# Minibinder mutants against a Methanogenium JAB domain-containing protein

Target sequence: MNTDTVFSVPLPVLQFERTIRNLTDAEITGIFSMEGIHILTLHAVDTGVGFFTVIPVEMKEQIQGCILTHNHPSGRSFTKRDLEEASFFALAEIRVVGRFGIYSMKPGGVGWPAPRVIAEAFTSIEDDPDFQAEIDNFRFRTNQFRYAKGSVSGIERILSDILCERVATALNLTYRRSIRRDTGNTVLQA

Starting minibinder: MSPEDEEIAEFYARRFESLAESFPGLSAEQLKAVARELVERDAGLPGVRVALKRFFDRLDRAAQ

All structures and binding outcomes here were computed, and none was checked by experiment.

## The first helix and nearby loops

Against the starting design, S18D+F23Y+D42H lost on predicted affinity. Binder Ser18 had hydrogen-bonded to target Arg81, Phe23 had rested on the target loop from Thr47 to Phe52, and Asp42 had hydrogen-bonded to the backbone of target Val57. The mutant could not be placed reliably, and no single replacement could be blamed.

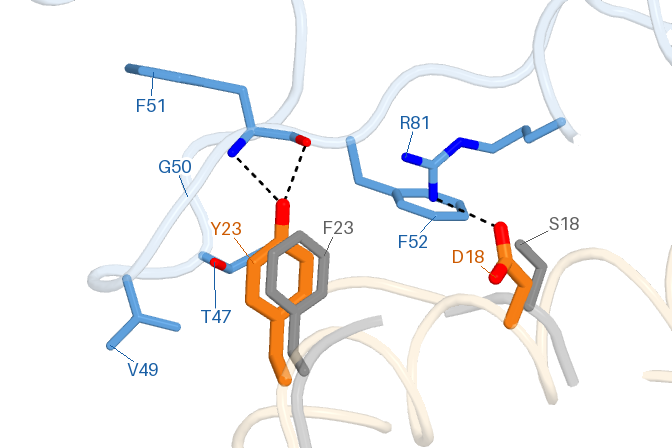
F23Y and S18D near target Thr47, Val49, Phe52 and Arg81, with old side chains gray, new ones orange and target residues blue. In every panel, a dashed line is a polar contact in that particular model; the text follows the consensus of the predictions, so the two can differ.

With E7I, the binder was predicted to be a much looser partner. Its Glu7 had formed a salt bridge with target Lys60 and touched target Phe88. Isoleucine cannot pair with a charge, which may explain why no trustworthy binding mode emerged.

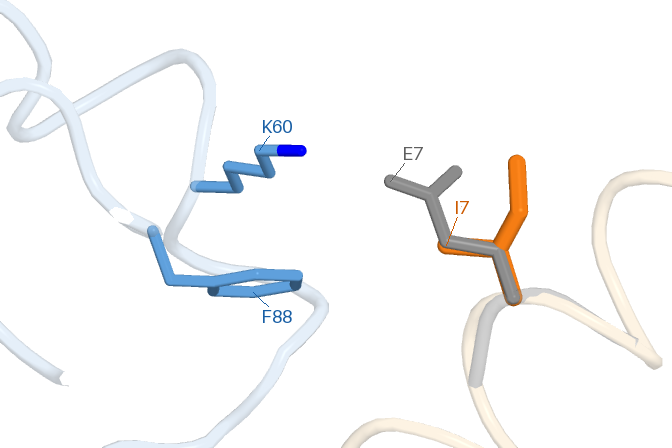
E7I, overlaid on the earlier pose, near target Lys60 and Phe88.

F11L+R14Q brought a large predicted affinity loss. Binder Phe11 had nestled against target Val57, Phe88 and Phe89, while binder Arg14 had paired with target Glu84. The mutant gave up both an aromatic ring and a charge, and its placement was uncertain.

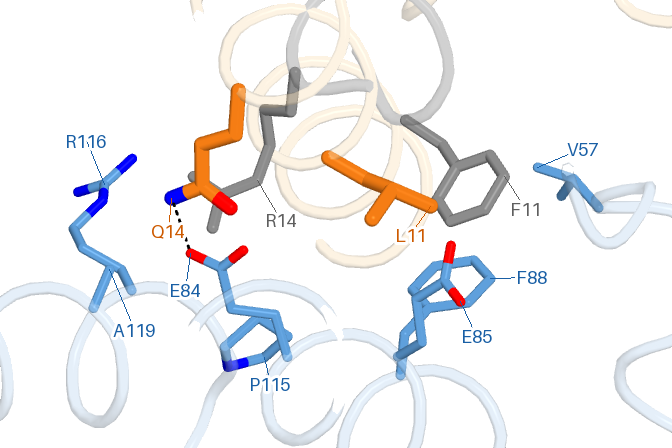
F11L and R14Q near target Val57, Glu84, Phe88 and Arg116.

For I8M, expected binding was on par with the incumbent's. Methionine lay against target Val57 as isoleucine had, suggesting that either hydrophobic chain suited this first-helix site. Binder Tyr12 and Arg15 gained hydrogen bonds to the target backbone without evident benefit, and the starting design stayed.

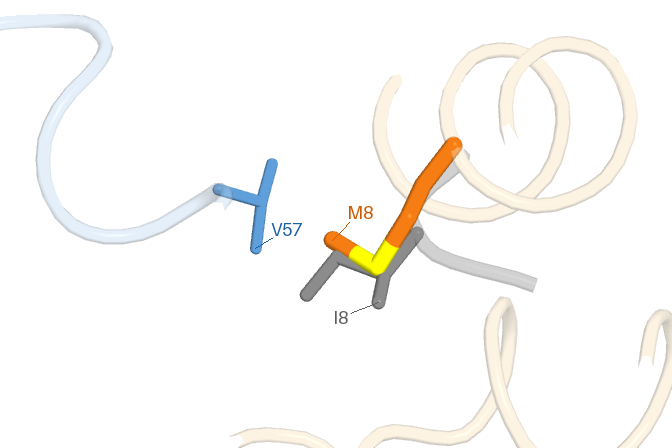
I8M beside target Val57.

F11A was likely a major setback. Alanine's methyl group could hardly cover target Val57, Phe88 and Phe89 as the ring had, and no reliable complex was modelled. This lone replacement pointed to binder position 11 as a hydrophobic anchor.

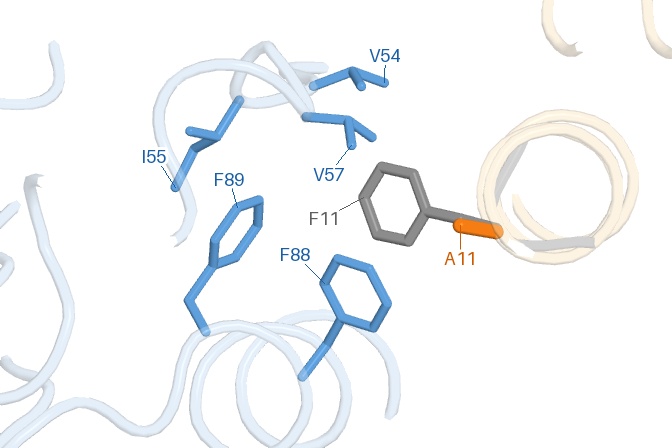
F11A, overlaid on the earlier pose, near target Val57, Phe88 and Phe89.

## The second helix and the loop before it

V34I+E37W was a probable large improvement, and became the incumbent. Binder position 34 still touched target Thr47, and position 37 still touched target Val45, but both side chains were bigger and the glutamate's charge was gone. Better nonpolar coverage of this target loop was a plausible cause, although neither replacement was tried alone. Binder Arg15 also gained a hydrogen bond to the backbone of target Ile55, while Ser18 lost its bond to target Arg81.

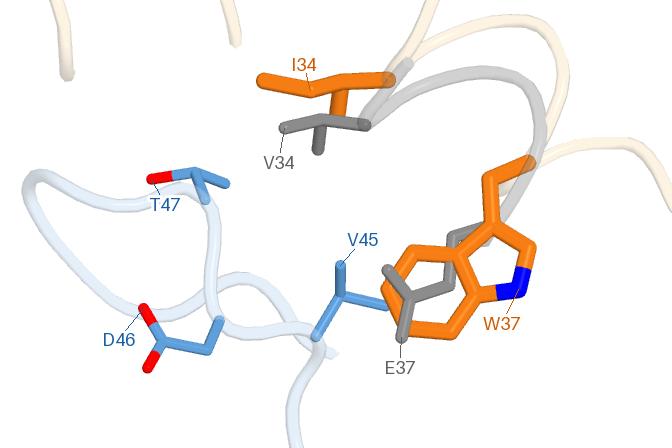
V34I and E37W near target Val45, Asp46 and Thr47.

Against the incumbent, L26F lost heavily on predicted affinity. Binder Leu26, in the loop ahead of the second helix, had leaned on target Val49. The mutant had no dependable pose, perhaps because a rigid ring fitted poorly where leucine had sat.

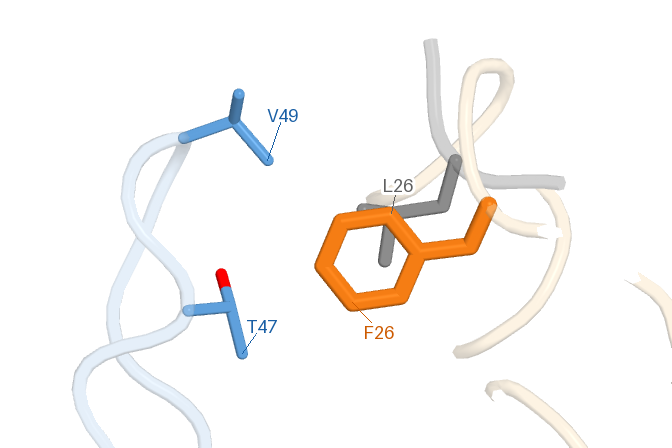
L26F near target Thr47 and Val49.

## The middle of the first helix and its neighbors

With R15W+W37F+L38M, the target was predicted to find a far looser partner. Binder Arg15 had bridged to target Glu85 and bonded to the Ile55 backbone; tryptophan instead lay against target Phe52 and Arg81. On the binder's second helix, Phe37 kept target Val45, but Met38 retained only Phe52, losing Val45 and Val54. Polar and nonpolar losses came together, so their shares were unclear.

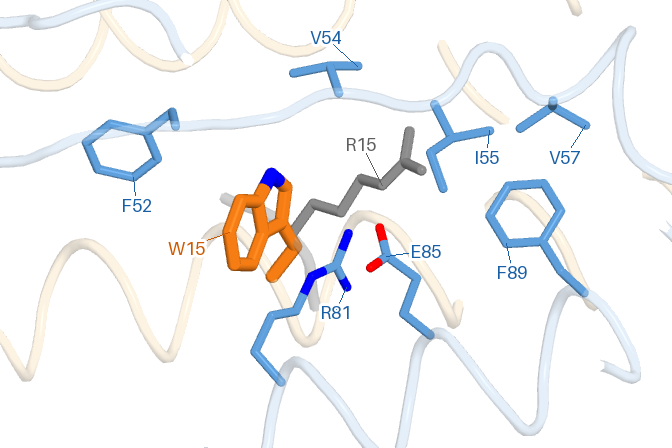
R15W near target Phe52, Ile55, Arg81 and Glu85.

R15V gave a steep predicted affinity loss. Valine touched target Phe52 but could supply neither the Glu85 salt bridge nor the side-chain hydrogen bond to Ile55. As with tryptophan, hydrophobic contact seemed a poor substitute for a long polar chain, even though arginine had sat near the like charge of target Arg81.

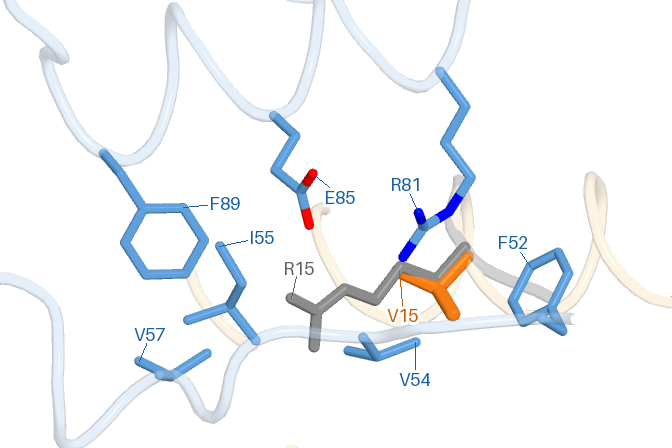
R15V near target Phe52, Ile55, Arg81 and Glu85.

For R14L, binding was expected to be stronger than the incumbent's, and the replacement was kept. Leucine gave up the salt bridge to target Glu84 but fitted against Glu84, Pro115 and Arg116. Binder Glu10 and Glu17 both gained salt bridges to target Arg116. Removing a nearby positive charge may have made that arginine easier to engage.

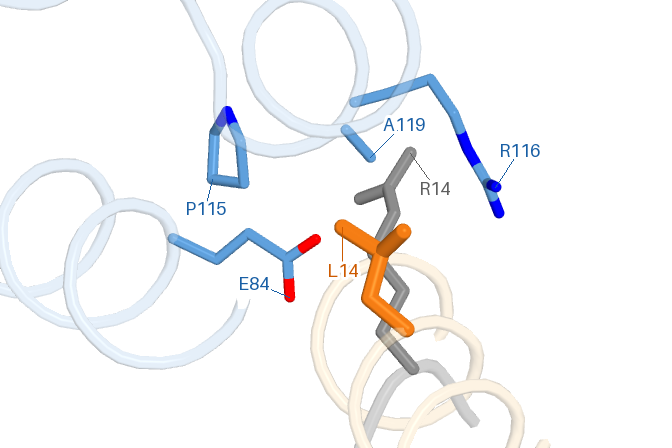
R14L near target Glu84, Pro115, Arg116 and Ala119.

## Flanking positions on the first helix and beyond

E17Q+S18D was likely a wash, and was not kept. Binder Gln17 lost the glutamate's salt bridge to target Arg116. Binder Asp18 formed one with target Arg81, which serine had only grazed, and touched target Lys80. The gain and loss may have cancelled.

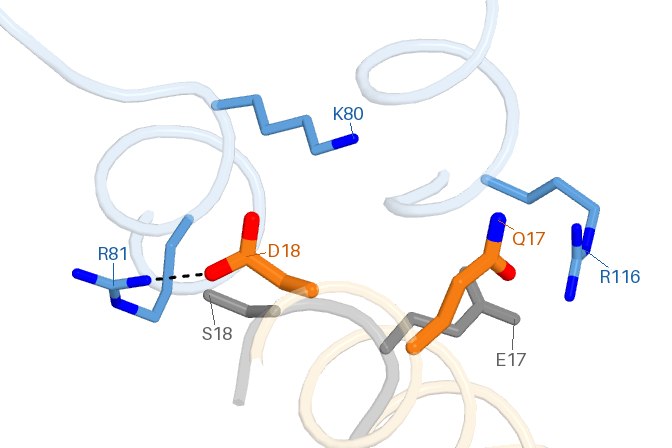
S18D and E17Q near target Lys80, Arg81 and Arg116.

I8Y+E10K was a probable severe impairment. Binder Ile8 had touched target Val57 and Phe88, and binder Glu10 had paired with target Arg116. The modelled pose was unreliable. Lysine could have repelled the arginine, or tyrosine could have crowded its site; the mutant did not separate these possibilities.

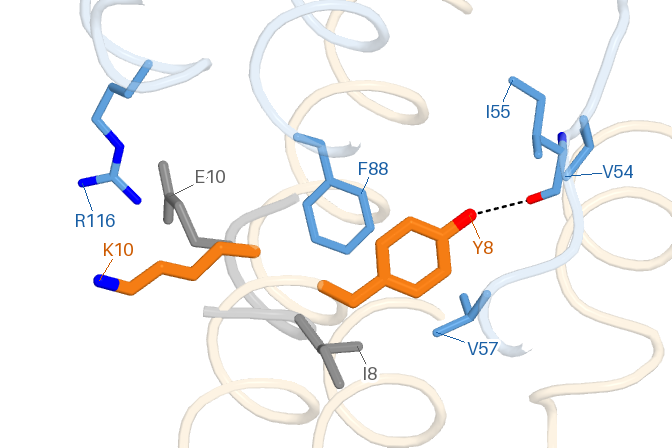
I8Y and E10K near target Val57, Phe88 and Arg116.

Against the incumbent, F11I+R41K+K53R lost by a wide margin on predicted affinity. The binder settled in a different pose. Its Ile11 met target Arg177 instead of the patch around Phe88 and Phe89, and its Lys41 paired with target Glu134, where arginine had touched Pro56. Position 53, on the binder's third helix, made no lasting contact either way. Losing the ring was a plausible cause, given F11A, but was not isolated here.

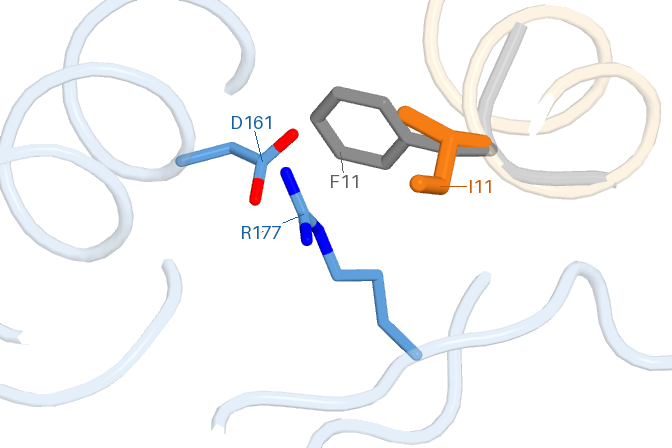
F11I near target Asp161 and Arg177, with the old binder overlaid on the new pose.

With E17S, the binder was predicted to be a looser partner. The short, neutral serine made no stable target contact, and the salt bridge to target Arg116 disappeared. This fitted the idea that binder Asp18 had offset the same loss in E17Q+S18D.

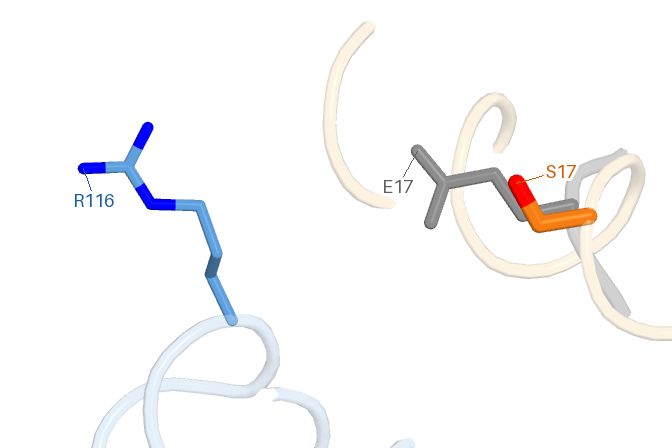
E17S beside target Arg116.

## The loop after the second helix and the aromatic patch

L45Y produced a predicted affinity gain and was carried forward. Binder Leu45 had touched target Glu58, whereas tyrosine lay against target Val57. Its broad ring may have covered that hydrophobic side chain well, even as binder Phe11 lost touch with it and binder Arg15 lost its bond to the Ile55 backbone.

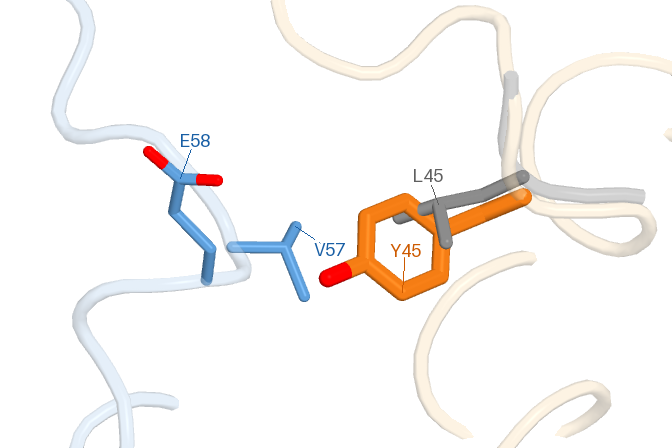
L45Y near target Val57 and Glu58.

For the reversion L14R, expected binding was much weaker than the incumbent's. Arginine restored the salt bridge to target Glu84 and still touched Pro115 and Arg116, but brought its positive charge close to the latter. Binder Glu10 also stopped packing against that arginine. The repulsion apparently outweighed the regained bridge.

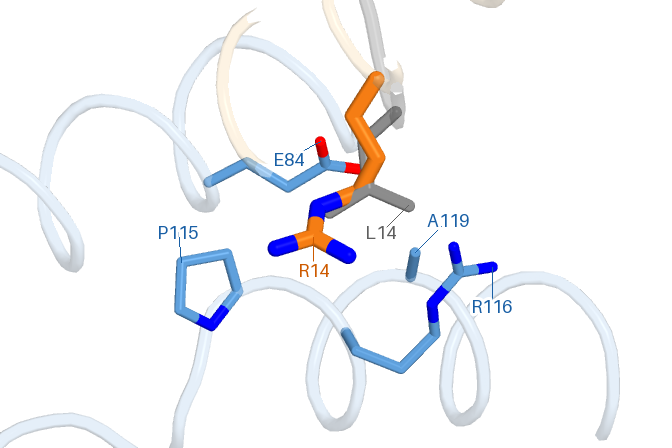
L14R near target Glu84, Pro115, Arg116 and Ala119.

F11Y+W37L+Y45W was likely an improvement, and all three replacements were kept. Binder Tyr11 preserved the ring's contacts with target Glu85, Phe88 and Phe89. Binder Leu37 held target Val45 and traded Phe52 and Val54 for Thr47, while binder Trp45 spanned target Val57 and Glu58. Binder Ile34 and Leu38 also regained target Thr47 and Val45, respectively. No one replacement could be credited.

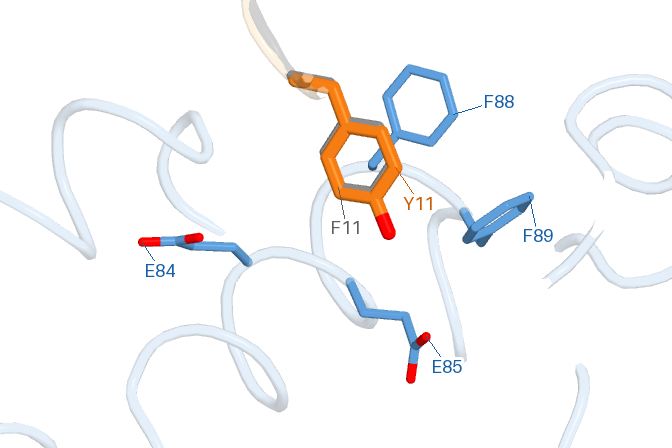
F11Y near target Glu84, Glu85, Phe88 and Phe89.

## What the target wants from a binder

That mutant, F11Y+R14L+V34I+E37L+L45W relative to the start, was the best overall, with a confidently modelled interface and far better predicted binding than the starting design.

Final minibinder: MSPEDEEIAEYYALRFESLAESFPGLSAEQLKAIARLLVERDAGWPGVRVALKRFFDRLDRAAQ

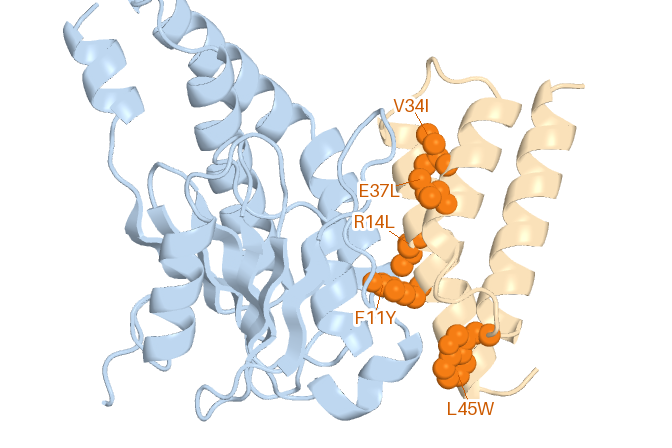
The final complex, with the target pale blue, the binder pale orange and side chains that differ from the start as orange spheres.

The predictions favored an aromatic ring at binder position 11 against target Phe88 and Phe89, and another at binder position 45 over target Val57. They favored leucine at binder position 14, flanked by Glu10 and Glu17 to pair with target Arg116, and binder Glu7 opposite target Lys60. Binder Arg15 was worth keeping, although its only remaining contact was a hydrogen bond to the backbone of target Thr53.

Along the target loop from Val45 to Phe52, the favored designs presented hydrophobic side chains at binder positions 19, 23, 26, 34, 37 and 38. Not all were tested singly, and position 37 did not need to be aromatic.

The predictions argued against small or aliphatic residues at binder position 11, hydrophobic replacements at 7 or 15, phenylalanine at 26, uncompensated loss of the charge at 17, and positive charge beside target Arg116.